# Mutating a minibinder against an Acidimicrobiales GNAT acetyltransferase

The starting design was a helical minibinder of 77 residues that met its target, a GNAT family N-acetyltransferase from Acidimicrobiales, mainly through its first and fourth helices. All structures and binding changes described here came from a computational model, and none was measured.

Target sequence: MNSNFSSLEPLDQNHLVDQFNSGEAEFDDWLRQSAWRNQAAGFSRTYVTTDGSRVVGFHSVSAFALLRADATGRARRQGPGQIPAILLGRLAVDREAQGQGIGAGLLRHAMELAVAASETIGVRMLVVTALRPEAADFYQRFGLTASPTNALDLMITVADIQASM

Starting binder sequence: MKANLSTKEVIQLALDSLFPKDAKELEKLLSKAKTYKEQVDIADDFLGKQTTFQGFFAYSVFMSGIDEEQVKREDAQ

A model of the two together, with the target as the first chain:
Amino acid sequence: MNSNFSSLEPLDQNHLVDQFNSGEAEFDDWLRQSAWRNQAAGFSRTYVTTDGSRVVGFHSVSAFALLRADATGRARRQGPGQIPAILLGRLAVDREAQGQGIGAGLLRHAMELAVAASETIGVRMLVVTALRPEAADFYQRFGLTASPTNALDLMITVADIQASM
Amino acid sequence: MKANLSTKEVIQLALDSLFPKDAKELEKLLSKAKTYKEQVDIADDFLGKQTTFQGFFAYSVFMSGIDEEQVKREDAQ
Repeated sequence: MNSNFSSLEPLDQNHLVDQFNSGEAEFDDWLRQSAWRNQAAGFSRTYVTTDGSRVVGFHSVSAFALLRADATGRARRQGPGQIPAILLGRLAVDREAQGQGIGAGLLRHAMELAVAASETIGVRMLVVTALRPEAADFYQRFGLTASPTNALDLMITVADIQASM
Repeated sequence: MKANLSTKEVIQLALDSLFPKDAKELEKLLSKAKTYKEQVDIADDFLGKQTTFQGFFAYSVFMSGIDEEQVKREDAQ
């Protein structure tokens, strides 16, 4: 557990986002401009970890459903035509905070959200589109597997998340 | 928490959901539209061609928010 950074918490107005710099300007801009708008409209929830009030990492999640044809393995064989899921929309860590396990912590938190949601509503999987092959490598190290229809779309079942806990 | 959204707001939320390269491409196409109906037609065609989970989500945002009667009212003003 990183002693300098907060547990993940919902984005709120006291969080300082203006200096966030992940190295991907588009994700930085999304946090500063789009995250609040999308949360207010009910399309996503954004969670942050902070150093003091400064955001040093975030992810966003949304309700989603994917076609069975886009799923892998046992999820493909065992589900309805559409599979209920949580979409991990964005995940980013500030450059000055990278290399400290924060990215792994963000992903674990998203996995825990998917498990918690599955206990309340029907959620079968956590899924994500990787921006680049390097991001796909990161997700694959944590047990996500690529869709047969697109190598940048990755997924893991709630059952497999729970088995790894 | 949800409110009725203008056509402009729905299109912006769909743009928010796209990765930046796709969002910039759609913005370029939208800049040529003269009516909200034209913007909706352009966005529908573009978003319907998306091939990733993120792109499918962006299309679902668009579809959930577009109200054709509201588009007509907005274009009439």

The binder's first helix laid Gln12, Leu13 and Asp16 against the target helix bearing Ser34, Arg37 and Asn38. Its fourth helix set Phe53, Phe56 and Phe57 on a largely hydrophobic sheet surface around target Phe64. Each design below was made from, and compared with, the best one so far, called the reference.

## 1. D16A and F56Y

Once D16A and F56Y were made, the binder was predicted to grip the target more loosely than the reference. Binder Asp16 had formed a salt bridge with target Arg37 and hydrogen bonds with Ser34 and Asn38, which alanine's methyl group cannot supply. Binder Phe56 had rested on target Phe64. The variant could not be placed reliably, so the loss of Asp16's polar bonds was only a likely cause.

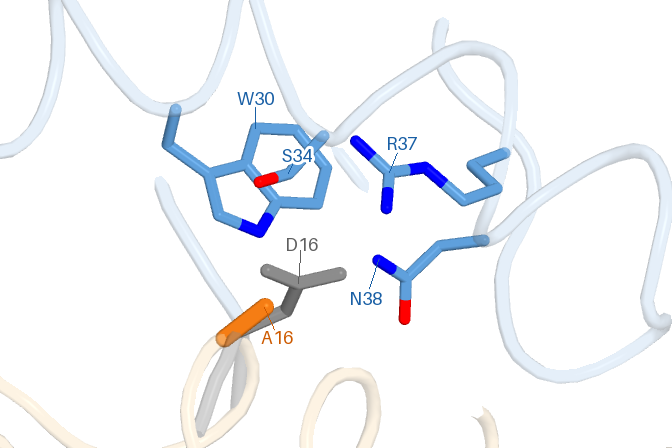
D16A beside target Trp30, Ser34, Arg37 and Asn38, with the old side chain in gray, the new one in orange and target residues in blue. In every panel, a dashed line is a polar contact in that particular model; some don't hold up in repeat predictions, and the text doesn't count them.

## 2. D16W and L18D

Predicted binding with D16W and L18D worsened sharply, and no trustworthy placement emerged. Tryptophan put a bulky, uncharged ring where binder Asp16 had paired with target Arg37. Binder Leu18, in the loop after the first helix, had bonded to target Arg90 through its backbone, so a charge there offered no certain gain.

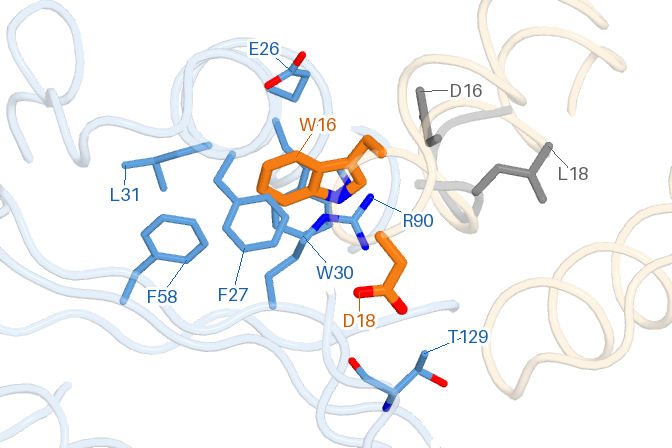
D16W and L18D laid onto the reference pose, near target Glu26, Phe27, Trp30 and Arg90.

## 3. L18F, K24R and V61A

After L18F, K24R and V61A, the modelled interface was plausibly far less stable, with the binder's position left uncertain. Arginine could in principle keep the salt bridge from Lys24, in the binder's second helix, to target Glu26. Alanine offered less surface than binder Val61 had to target Phe43, and a ring at binder position 18 might have disturbed the loop.

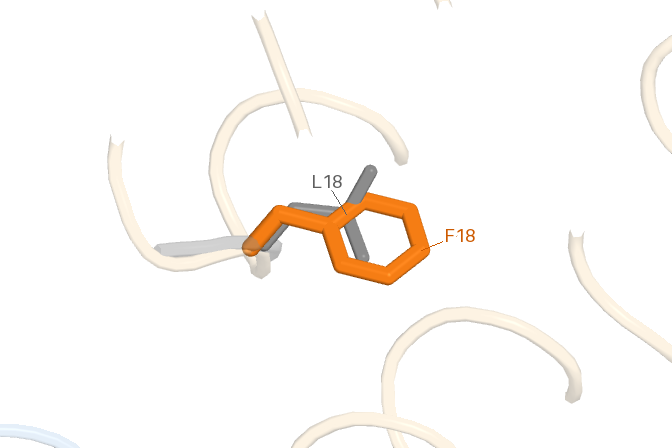
L18F, with no target residue close enough to be drawn.

## 4. F19Q, F53T and F57H

In the modelled complex, the variant with F19Q, F53T and F57H bound far less favorably than the reference. Binder Phe19 had lain against target Phe27, Arg90, Thr129 and Leu131. Binder Phe53 and Phe57 had covered the target's sheet, including Phe64, Leu66, Leu87 and Val127. No dependable pose was found, but more polar side chains probably suited that greasy sheet poorly.

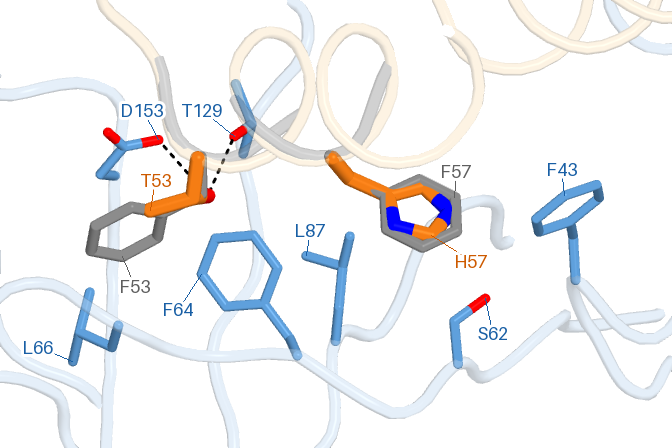
F53T and F57H among target Phe43, Phe64, Leu66, Leu87 and Thr129.

## 5. L18E and F53I

The variant with L18E and F53I behaved in the model as a severely compromised binder and could not be positioned reliably. Isoleucine kept binder position 53 hydrophobic, but lacked the flat ring that had reached target Phe64, Leu66, Val127 and Met155. Shape may have mattered, although the new charge at binder position 18 could also have been responsible.

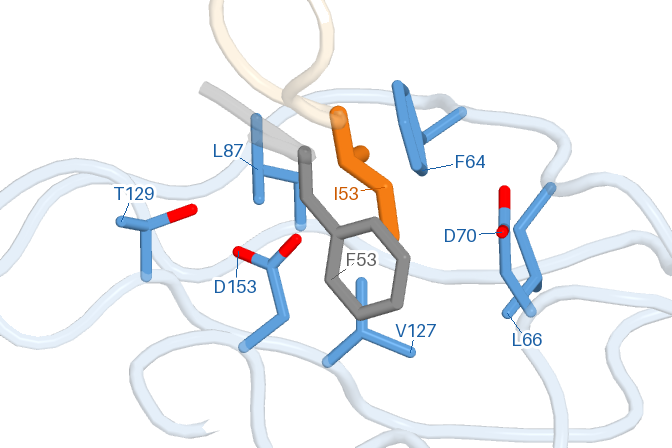
F53I laid onto the reference pose, near target Phe64, Leu66, Val127 and Asp153.

## 6. L18F and F53L

With L18F and F53L in place, the binder was expected to hold the target far more loosely, and its placement was unresolved. Leucine, like isoleucine, may have underfilled the space that binder Phe53 occupied on the sheet. However, L18F had also appeared in design 3, so neither mutation could be singled out.

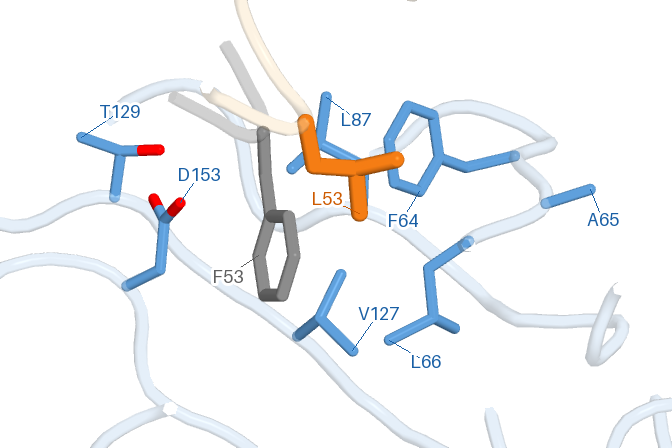
F53L laid onto the reference pose, near target Phe64, Leu66, Leu87 and Val127.

## 7. K2A and Q54A

Predicted binding with K2A and Q54A held roughly level. Binder position 2 made no lasting target contact before or after. In the binder's fourth helix, Ala54 still touched target Thr129 and kept the backbone hydrogen bond to it, suggesting that the glutamine side chain had added little here.

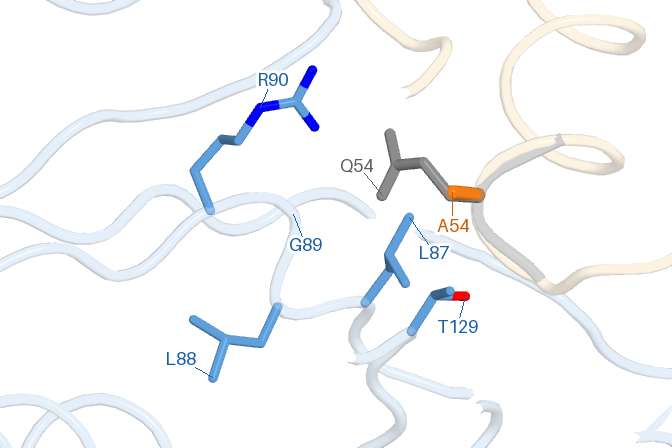
Q54A near target Leu87, Gly89, Arg90 and Thr129.

## 8. M1F and Q54M

The modelled interface after M1F and Q54M was plausibly about as stable as before. The binder's first residue only grazed the area around target Ala40 in either form. Binder Met54 kept the backbone bond to target Thr129 and reached Leu87 and Gly89, but the added contact brought no evident benefit.

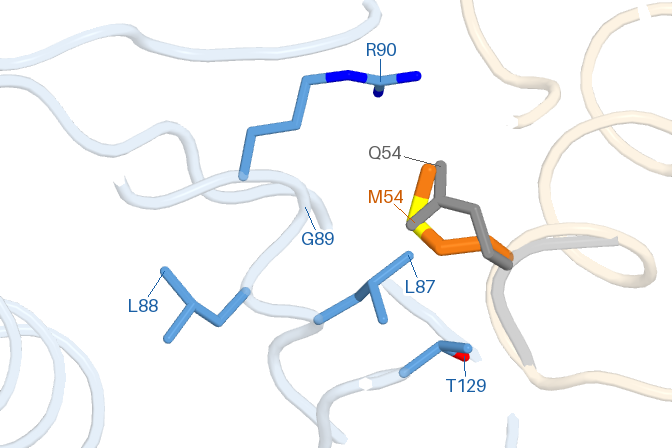
Q54M near target Leu87, Gly89 and Thr129.

## 9. S17W and F19D

In the computed complex, the variant with S17W and F19D bound far more favorably than the reference. Ser17, in the binder's first helix, had only skimmed target Asn38 and Arg90. Tryptophan settled against target Trp30, Asn38, Ser44 and Gly89 and hydrogen-bonded to Asn38, as suits a broad ring carrying a polar NH. Binder Asp19 gave up the phenylalanine's packing and merely brushed target Leu131, while binder Gln54 gained hydrogen bonds to target Arg90 and the Gly89 backbone.

Filling the space at position 17 was the likeliest explanation, though neither mutation was tested alone. Both were carried into the new reference.

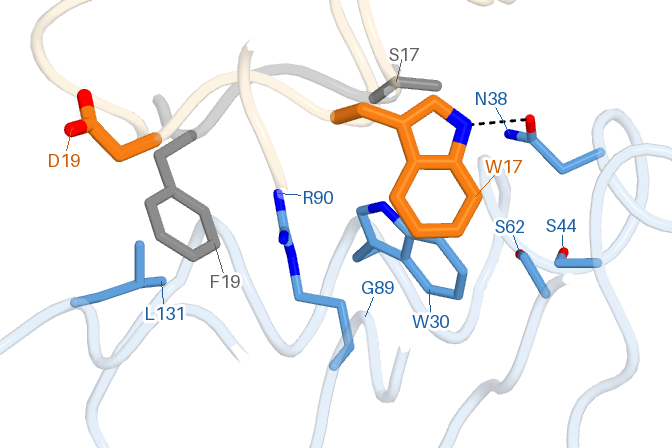
S17W and F19D with target Trp30, Asn38, Ser44, Gly89 and Leu131.

## 10. L13Q and F53N

The variant with L13Q and F53N was predicted to be a much weaker binder, and its pose was unreliable. Binder Leu13 had nestled among target Arg37, Asn38, Ala41 and Phe43, while binder Phe53 had lain on the sheet. Polar amides probably replaced these hydrophobic contacts poorly, since they are costly to bury without hydrogen-bonding partners.

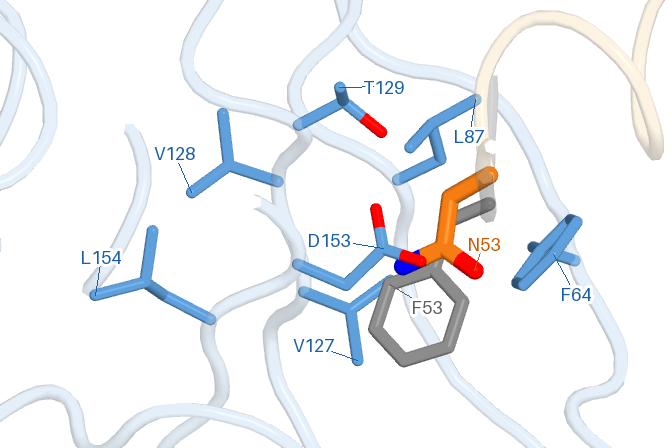
F53N laid onto the reference pose, near target Phe64, Val127, Thr129 and Asp153.

## 11. K37R, T52Y and F57Y

Once K37R, T52Y and F57Y were made, the binder was predicted to grip the target more tightly than the reference. Binder Tyr57 kept a ring against target Ser62, Phe64 and Leu87, and traded packing against Phe43 for a hydrogen bond to its backbone. Tyr52, just before the binder's fourth helix, touched target Thr129 as threonine had. Binder position 37, in the third helix, made no persistent contact either way.

The hydroxyl of Tyr57 offered a plausible explanation, but its effect was not isolated. All three mutations entered the new reference.

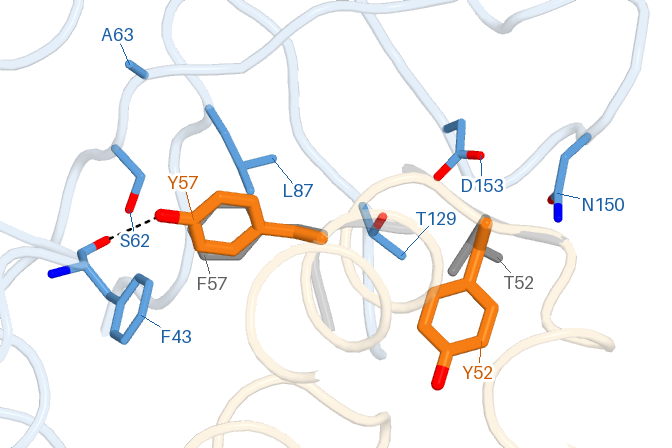
F57Y and T52Y near target Phe43, Ser62, Leu87 and Thr129.

## 12. L5I and Y52W

Predicted binding with L5I and Y52W worsened greatly. Binder position 5 remained marginal, near target Ala41. Binder Trp52 kept contact with target Thr129 and added Asn150, but the binder lost backbone hydrogen bonds from Leu18 to target Arg90 and from Thr51 to target Asn150, along with Lys24's salt bridge to target Glu26. The larger ring may have shifted the binder.

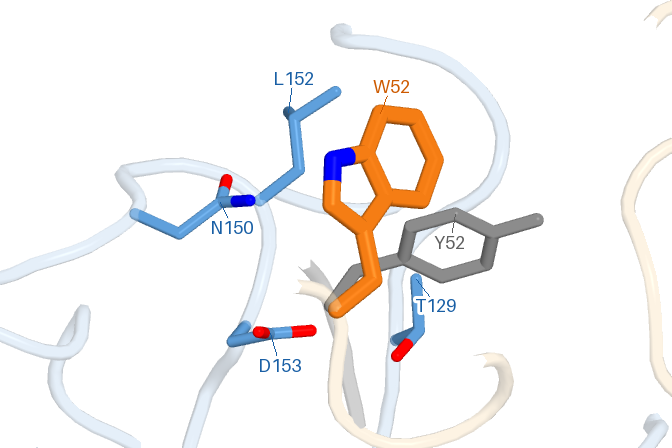
Y52W near target Thr129, Asn150, Leu152 and Asp153.

## 13. K2V, Y52E and Y57I

After K2V, Y52E and Y57I, the computed interface was plausibly much less stable. Binder Ile57 still touched target Phe64 and Leu87, but lost Ser62 and the hydrogen bond to Phe43, consistent with a need for the ring and its hydroxyl. Binder Glu52 lost contact with target Thr129, and binder Val2 lacked the backbone bond to target Ala40 that Lys2 made in this reference. Binder Asp16 also lost its backbone bonds to target Trp30 and Arg90.

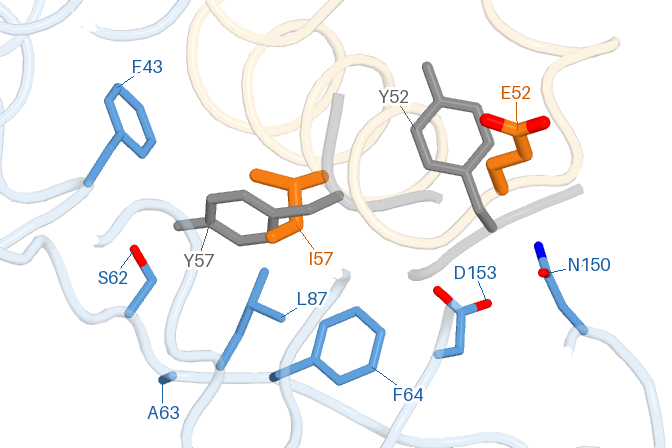
Y57I and Y52E near target Phe43, Ser62, Phe64, Leu87 and Asn150.

## 14. K24R and Q54S

In the modelled complex, the variant with K24R and Q54S bound about as favorably as the reference. Binder Arg24 preserved the salt bridge to target Glu26, making K24R an unlikely culprit in design 3. Binder Ser54 kept only the backbone bond to target Thr129, so glutamine's contacts with target Leu87, Gly89 and Arg90 appeared dispensable.

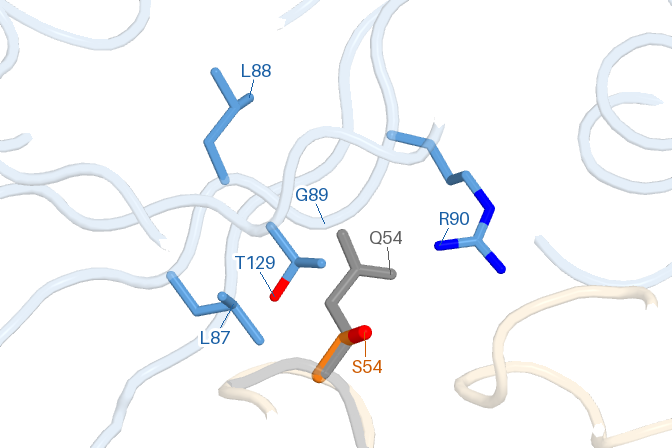
Q54S near target Leu87, Gly89, Arg90 and Thr129.

## 15. L13M and V61E

The variant with L13M and V61E behaved in the model as a badly compromised binder, with no reliable placement. Binder Leu13 and Val61 had both leaned on target Phe43. A carboxylate beside that ring was probably unfavorable, and flexible methionine may have fitted less snugly than leucine.

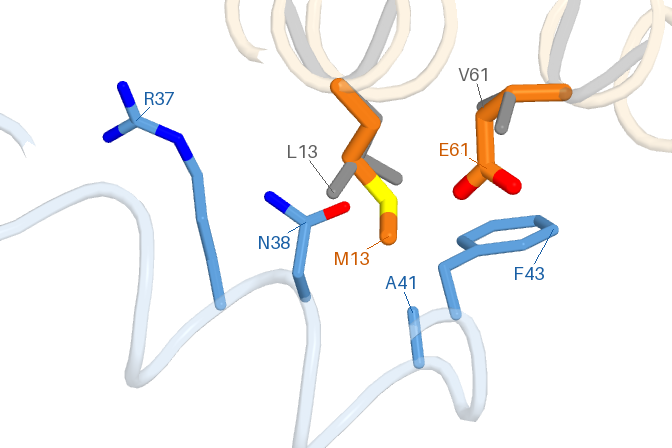
L13M and V61E laid onto the reference pose, near target Arg37, Asn38, Ala41 and Phe43.

## 16. L5K, Q12R and Y52F

With L5K, Q12R and Y52F in place, the binder was expected to hold the target far more loosely, and its position was uncertain. Binder Gln12 had lain against target Arg37, so arginine may have introduced charge repulsion. Binder Lys5 put a charge where leucine had grazed target Ala41 and Phe43, and binder position 52, near target Thr129, lost its hydroxyl. Their effects could not be separated.

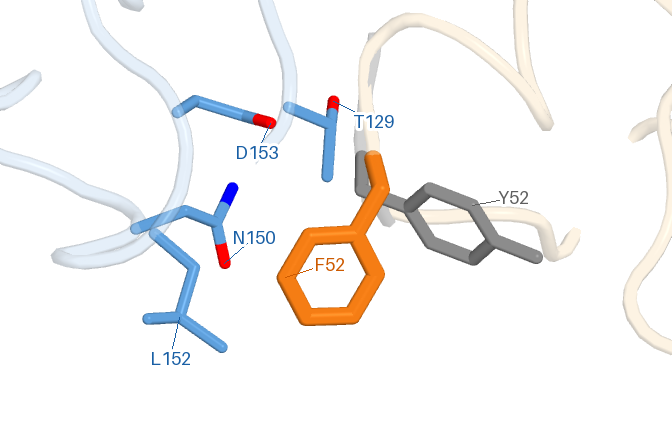
Y52F near target Thr129, Asn150, Leu152 and Asp153.

## 17. Q54N and F56Q

Predicted binding with Q54N and F56Q improved. Binder Gln56 stayed against target Phe64 and added a hydrogen bond to Asp70, which phenylalanine could not make. The shorter Asn54 kept the binder's bonds to target Thr129 and the Gly89 backbone, but no longer reached Leu87 or Arg90. Binder Phe53 gained packing against target Asp70 and Val128, while binder Thr51 lost its bond to target Asn150.

Since other mutations at position 54 had changed little, Gln56 was the likelier contributor, though it was not tested alone. Both mutations were kept.

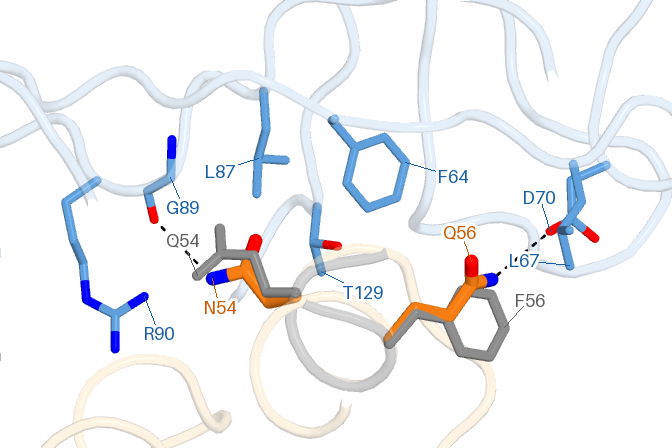
Q54N and F56Q with target Phe64, Asp70, Gly89 and Thr129.

## The resulting binder

Design 17 was the best overall, carrying S17W, F19D, K37R, T52Y, Q54N, F56Q and F57Y. It was predicted to bind far better than the starting design, and its interface was modelled with confidence.

Final binder sequence: MKANLSTKEVIQLALDWLDPKDAKELEKLLSKAKTYREQVDIADDFLGKQTYFNGQYAYSVFMSGIDEEQVKREDAQ

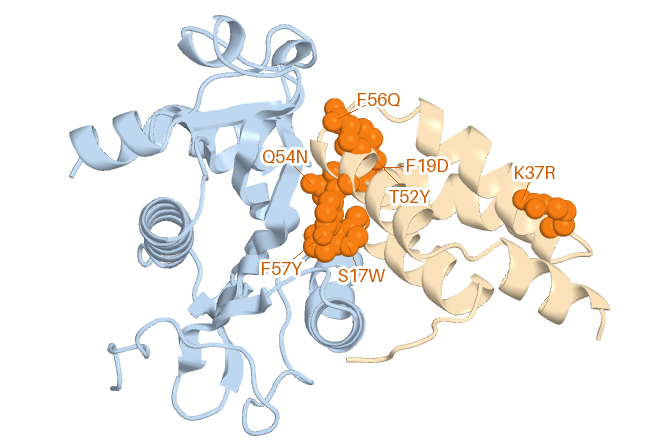
The whole final complex, with the target in pale blue, the binder in pale orange and side chains that differ from the start as orange spheres.

## What the predictions favored for this target

On the binder's first helix, the predictions favored Leu13 against target Ala41 and Phe43, an acidic Asp16 facing target Arg37, and a large Trp17 between target Trp30 and Gly89. On the fourth helix, they favored Phe53 on the hydrophobic sheet and Val61 beside target Phe43. Nearby, they favored side chains that both packed and hydrogen-bonded: Tyr57 reaching the target's Phe43 backbone and Gln56 reaching its Asp70.

Binder position 54 tolerated varied side chains, each keeping the backbone bond to target Thr129. Position 24 accepted lysine or arginine opposite target Glu26, and position 19 did not need its ring in the design that gained Trp17.

Predicted binding fell in every design that replaced binder Leu13, Asp16, Leu18, Phe53 or Val61, removed the ring at 57, or exchanged Tyr52. Those mutations always came with others, so the cautions are inferences. The predictions argued most consistently against losing the ring of Phe53, and more tentatively against placing a positive charge opposite target Arg37 or any charge beside target Phe43.